# A nanobody interface on YfiB

A tryptophan near the start of the target chain lay among hydrophobic side chains, with acidic loop residues alongside. This site belonged to the OmpA-like domain of YfiB, an outer-membrane lipoprotein of Pseudomonas aeruginosa. All structures were predicted, and each effect came from comparing computed interfaces rather than from measurement.

Target: EGWEFGMSSKVLFGNNLDRLNPDSRNTLTKIARALLAVDIDKVRLEGHTDNYGDEGYNQKLSERRAESVAAVFREAGMPAANIEVRGLGMSKPVADNKTRAGRSENRRVAIIVPAE

Starting nanobody: EVQLVESGGGVVQPGGSLRLSCAASGFTIRSNRMYWYRQAAGIERELIASISKRGSTTYVDSVKGRFTISRDNSENTMYLQMNSLRAEDTGLYYCAKVNLRGRYYGDDGDFLRLVWGQGTLVTVSS

Folding the sequences together gives this model.
Amino acid sequence: EGWEFGMSSKVLFGNNLDRLNPDSRNTLTKIARALLAVDIDKVRLEGHTDNYGDEGYNQKLSERRAESVAAVFREAGMPAANIEVRGLGMSKPVADNKTRAGRSENRRVAIIVPAE
Amino acid sequence: EVQLVESGGGVVQPGGSLRLSCAASGFTIRSNRMYWYRQAAGIERELIASISKRGSTTYVDSVKGRFTISRDNSENTMYLQMNSLRAEDTGLYYCAKVNLRGRYYGDDGDFLRLVWGQGTLVTVSS
């Protein structure tokens, strides 16, 4: 069992496809540094979308978004070999895709600290 | 209730040794990564050593080779053996665990909390 923290794609990217806004870059840097400060240097980053649009496109977008977060973690000092990036597209919803609120919750990047 | 109680601090001459203990209750040390921190006057607490669930250890450079973290899972107690003590090792020593289990969805990343005890004072003076 591990730990999972999700961040909204709207918060991370705003209207951009995969470019982090400055405030989110700062927040992600703080997260990475907080983990490193307690000797946690391995994470999995998962990108997720809602179910709107093309599945193949969403798969690739979700991977690019997770990679953008990974770049921040690497810059903060987390070893690249310890950062796993996955794009999961629309395959793993956490909320009801039939509602606007649910779709917003599904559009996210998850930061996962695997169980030791 | 989760509690950590440090003990074993005292006054010691440079070059001397002390063994600190961290007694845990409300959780098992075996199931948690555990940490030692220290705080010198006027400075923020700094992590100095950790031990993983599997027993893998890490140390900051300033204590590496002099300090040894260990644990006794049957006594639910962690230890810090401090050898070759120096004046700059003076400070309040804390054991800690991180609460990092669960799922969170948020915007700011305030996701990680440390739990620690009251501390035990180590004074290295000539």

Numbering is sequential along each chain, and substituted positions always belong to the binder.

## The acidic loops and the strand

The first mutant combined R to K at position 33, R to F at 54, R to P at 101 and Y to G at 104. R33 had formed salt bridges with target D39 and E116, while R54 grazed E116 and R101 grazed W3. Y104 had rested on target F5 and paired backbones with G6. The predicted binding was neither tighter nor weaker, and no reliable pose emerged to explain why.

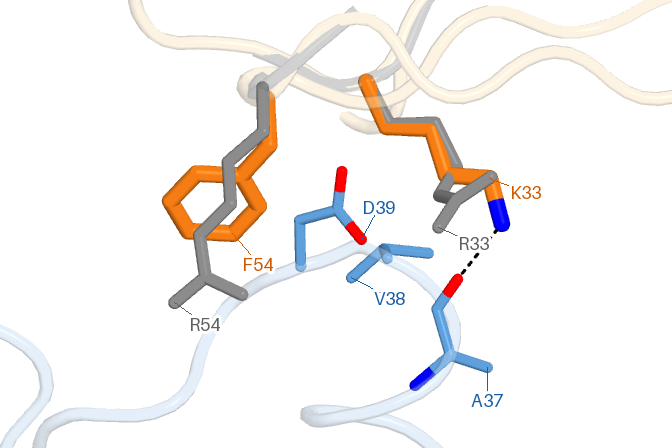
Substitutions at positions 33 (R to K) and 54 (R to F) are overlaid, old side chains gray and new orange, near target A37, V38 and D39 in blue. These views use one predicted model apiece and draw its polar contacts as dashes; the discussion ignores those that don't recur across predictions.

The next mutant carried S to N at position 31, R to G at 101, Y to F at 104 and Y to S at 105. S31 had lacked a steady partner, whereas Y105 lay against target G6 and R108. Predicted binding was on par with the starting design, and the pose was uncertain.

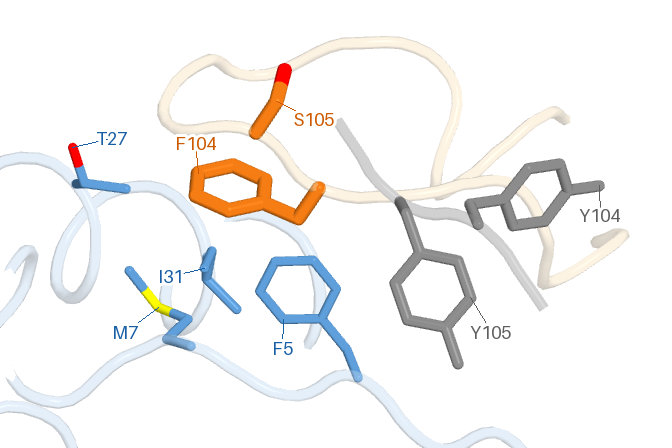
Y to F at position 104 and Y to S at 105 appear with target F5, M7, T27 and I31.

R to K at position 33, R to G at 101 and Y to S at 105 were then combined, replacing residues that had touched the target's acidic loops, W3, G6 and R108. This mutant showed improved predicted binding and became the best design so far. In a shifted pose, K33 lay against target V38 and D39, G101 grazed W3, and S105 had no steady partner. Binder K53 gained hydrogen bonds to D39, while binder Y35 and S50 lost theirs to V38 and D39. The rearrangement may explain the gain, but no substitution was isolated.

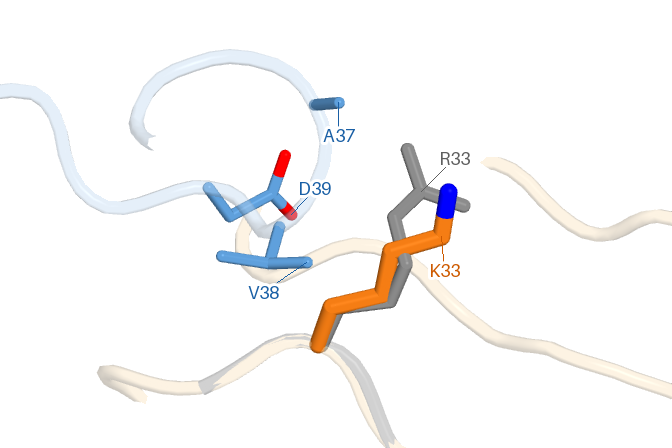
R to K at position 33 is overlaid near target A37, V38 and D39.

## CDR1 and the surface around target F5

Next came S to N at position 31, N to S at 32, K to R at 33 and Y to I at 104. S31 had grazed target E116, N32 had hydrogen-bonded to it, and Y104 had covered target F5, T27 and I31. Modelled binding persisted about unchanged. Positions 31 and 32 disengaged, R33 recovered its salt bridges, and I104 met target W3, F5 and I31. Restored hydrogen bonds from binder Y35 and S50 perhaps offset K53's lost hold on target D39.

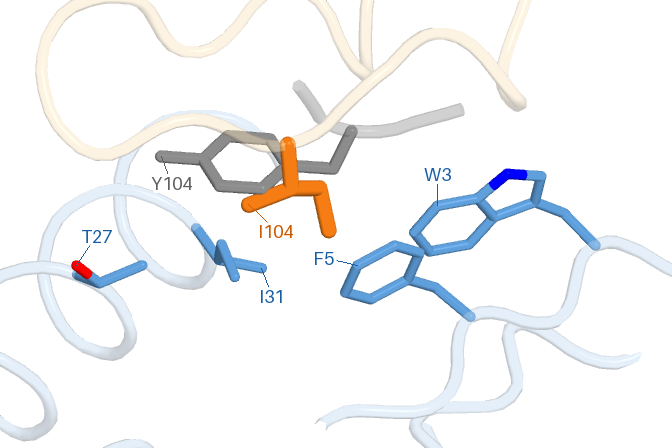
Y to I at position 104 appears with target W3, F5, T27 and I31.

Another mutant introduced N to Y at position 32, G to R at 101, Y to V at 104 and D to P at 107, where the aspartate had made no steady contact. Incorporating them reduced predicted affinity. P107 took over Y104's patch, V104 paired backbones with target S8, and R101 grazed W3. Position 32 lost its bond to E116, although the preceding mutant had tolerated that loss.

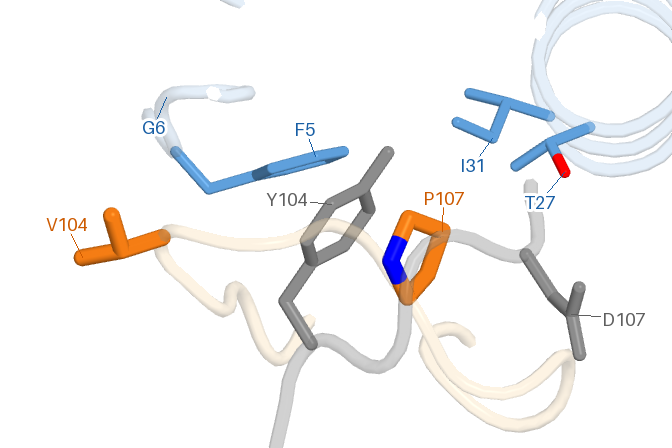
Y to V at position 104 and D to P at 107 appear with target F5, G6, T27 and I31.

I to F at position 29, Y to L at 104 and G to L at 109 followed. Only Y104 had steadily engaged the target, around F5. The binder was predicted to be no tighter or weaker. F29 stayed unengaged, L104 met target W3 and F5, and L109 reached target K30. Binder R30 and R54 gained salt bridges, so added contacts alone apparently did not suffice.

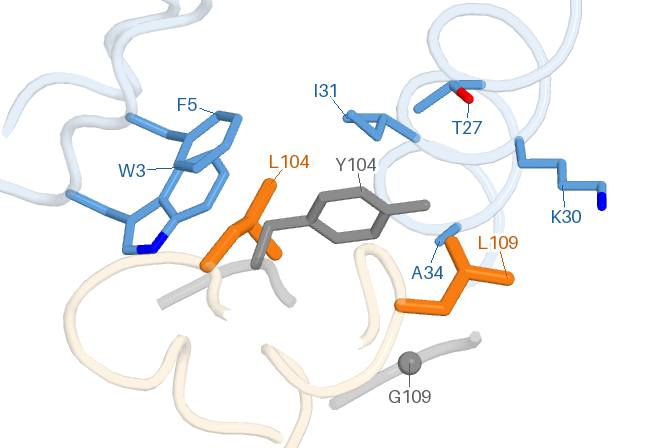
Leucine substitutions at positions 104 and 109 appear with target W3, F5, T27, K30, I31 and A34.

I to F at position 29 was also combined with S to N at 31, N to Y at 32 and Y to F at 104, altering contacts with target E116 and the F5 patch. Predicted binding was far inferior to the best design so far. Without a dependable pose, the cause remained unclear.

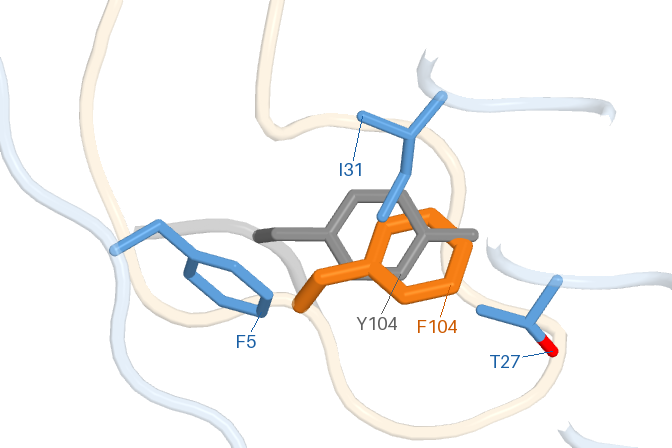
Y to F at position 104 appears with target F5, T27 and I31.

## The hydrophobic patch and its acidic edge

The following mutant carried L to F at position 100, G to V at 102, Y to M at 104 and F to R at 111. L100 had nestled against target W3, L35, I40 and V113, and F111 against W3, I31, A34 and L35. The G102 backbone had hydrogen-bonded to W3. The mutant showed greatly reduced predicted binding and could not be placed reliably. A charge on this nonpolar patch was one plausible cause, and crowding was another.

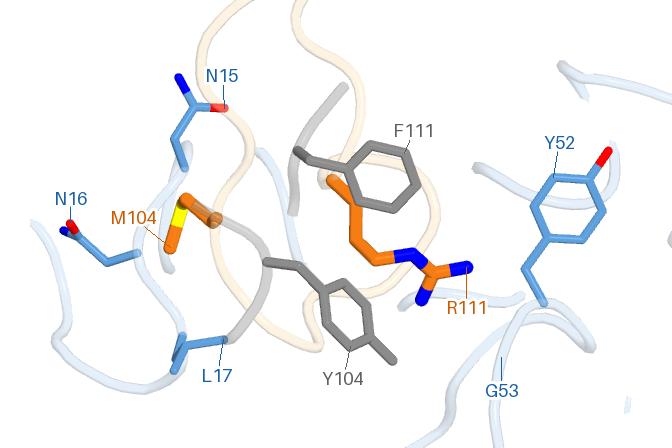
Y to M at position 104 and F to R at 111 appear with target N15, N16, L17, Y52 and G53.

R to Y at position 54, Y to L at 104, D to E at 107 and G to L at 109 were applied together. Only Y104, on the F5 patch, had held steady contacts. Modelled binding strengthened, and this became the best design so far. Y54 hydrogen-bonded to target D41, L109 lay against target K30 and I31, L104 grazed F5, and E107 remained free. Both leucines had appeared in a neutral mutant, so the tyrosine hydroxyl was a plausible contributor, though untested alone.

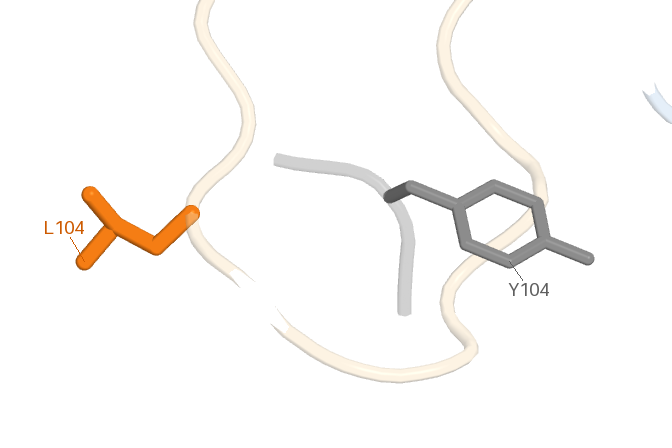
Y to L at position 104 is overlaid, with no target residue close enough to draw.

Next were N to Y at position 32, Y to R at 54, L to I at 104 and S to Y at 105. Y54 had bonded to target D41 and L104 had grazed F5, while the others lacked steady partners. Predicted affinity fell sharply. R54 merely brushed target E116, I104 met W3, F5 and I31, and neither new tyrosine engaged. Losing the D41 bond, along with binder K53's bonds to D39, may have outweighed the added packing.

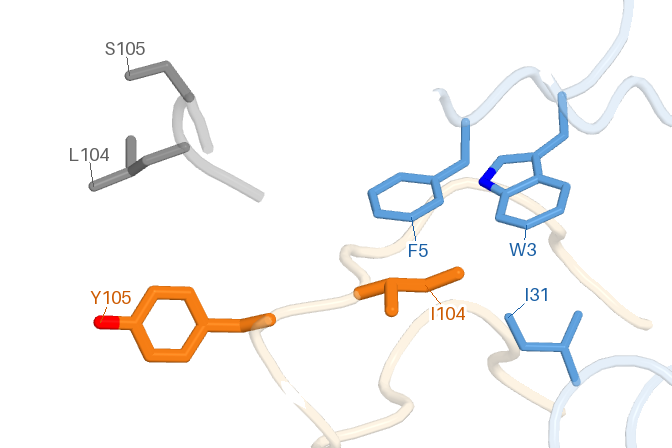
L to I at position 104 and S to Y at 105 appear with target W3, F5 and I31.

Another mutant combined K to Y at position 33, L to V at 100, G to M at 101 and G to V at 106. K33 had hydrogen-bonded to the target A37 backbone and lain along V38 and D39. L100 had occupied the W3 patch, G101 had grazed it, and G106 was free. The binder became much weaker in prediction, with no trustworthy pose. Valine may have been too short for the patch, or tyrosine too bulky beside V38.

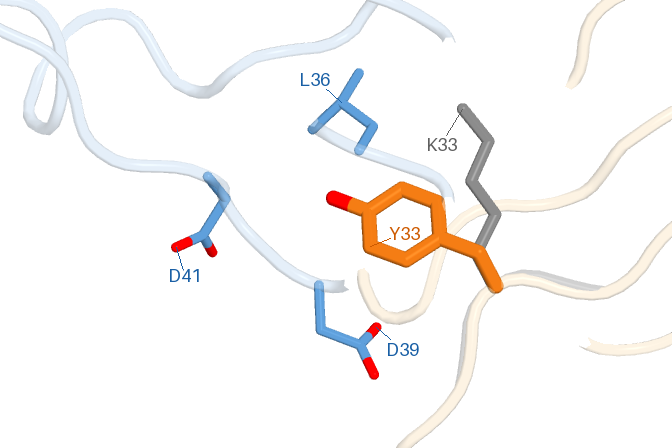
K to Y at position 33 is overlaid near target L36, D39 and D41.

## Around target D39, D41 and E116

I to F at position 29, S to N at 31, S to R at 56 and R to I at 113 replaced residues without steady contacts. Predicted binding was inferior to the best design so far. R56 formed a salt bridge with target D41 and N31 brushed E116, but the pose shifted and binder K53 lost its D39 bonds. The new charge pair possibly favored a poorer overall fit.

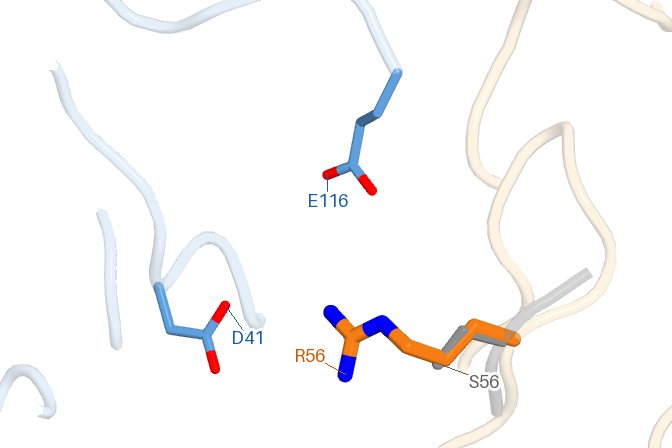
S to R at position 56 is overlaid near target D41 and E116.

R to S at position 30, S to N at 31, D to N at 110 and R to I at 113 likewise replaced unengaged residues. This mutant showed improved predicted binding and was carried forward. N31 brushed target E116 and the others remained free, so their contacts did not explain the gain.

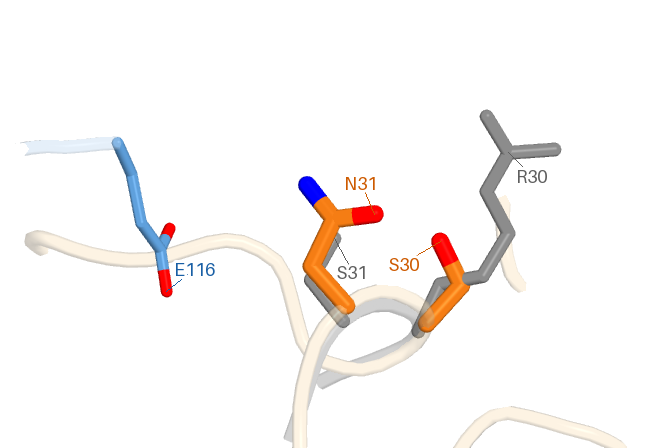
R to S at position 30 and S to N at 31 appear with target E116.

T to G at position 28, K to H at 53, S to I at 105 and G to Y at 106 followed. The T28 backbone had bonded to target E116, K53 had held D39 and formed a salt bridge with D41, and the other two had grazed F5. Modelled binding weakened greatly, leaving the pose unresolved. Histidine, shorter and mostly neutral, probably could not replace lysine between the aspartates, although it was not tested alone.

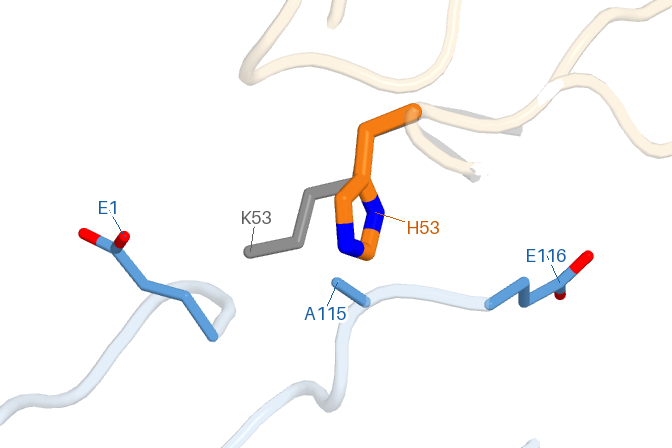
K to H at position 53 is overlaid near target E1, A115 and E116.

K to A at position 33 was combined with Y to I at 35, S to Y at 105 and F to M at 111. K33 had engaged target A37 through D39, Y35 had grazed A37 and V38, S105 had grazed F5, and F111 had covered the W3 patch. The substitutions sharply reduced predicted affinity, and no reliable pose emerged. Lost packing from the lysine chain and phenyl ring was a possible cause.

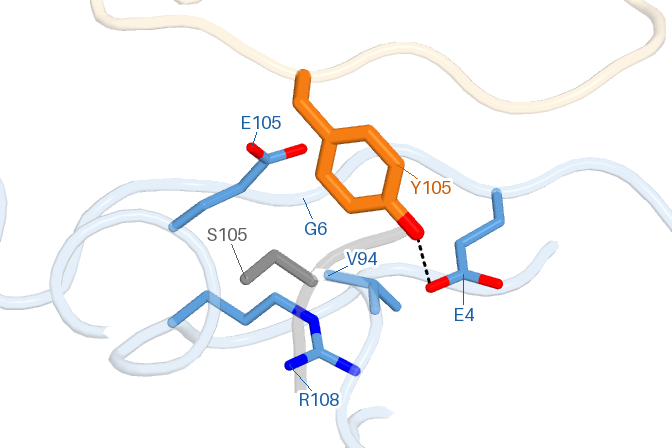
S to Y at position 105 is overlaid near target E4, G6, V94, E105 and R108.

## The whole interface

The best design overall carried S30, N31, K33, Y54, G101, L104, S105, E107, L109, N110 and I113. Its predicted binding was far better than the starting design's, and its interface was modelled with moderate confidence.

Final nanobody: EVQLVESGGGVVQPGGSLRLSCAASGFTISNNKMYWYRQAAGIERELIASISKYGSTTYVDSVKGRFTISRDNSENTMYLQMNSLRAEDTGLYYCAKVNLGGRLSGEDLNFLILVWGQGTLVTVSS

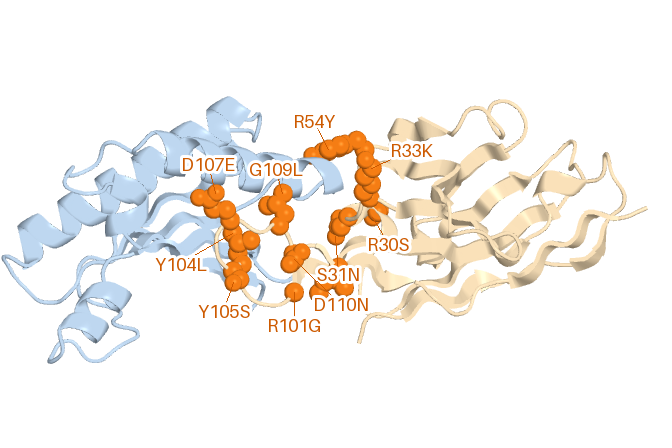
The final complex shows the target in pale blue and the binder in pale orange, with substituted side chains as orange spheres.

The predictions favored a hydrophobic CDR3, with L100 and F111 against target W3 and L35, V98 and L112 against V38, and the G102 backbone bonded to W3. Binder position 104, near target F5, accommodated tyrosine, leucine or isoleucine in some backgrounds.

At the acidic edge, they favored long lysines and hydrogen-bond donors: binder K33 along target A37 to D39, K53 between D39 and D41, Y54 at D41, and N32 and the T28 backbone at E116. They argued against replacing binder K53, L100 or F111, placing tyrosine at position 32, or adding salt bridges at the expense of the pose, although each warning came from mutants with several substitutions.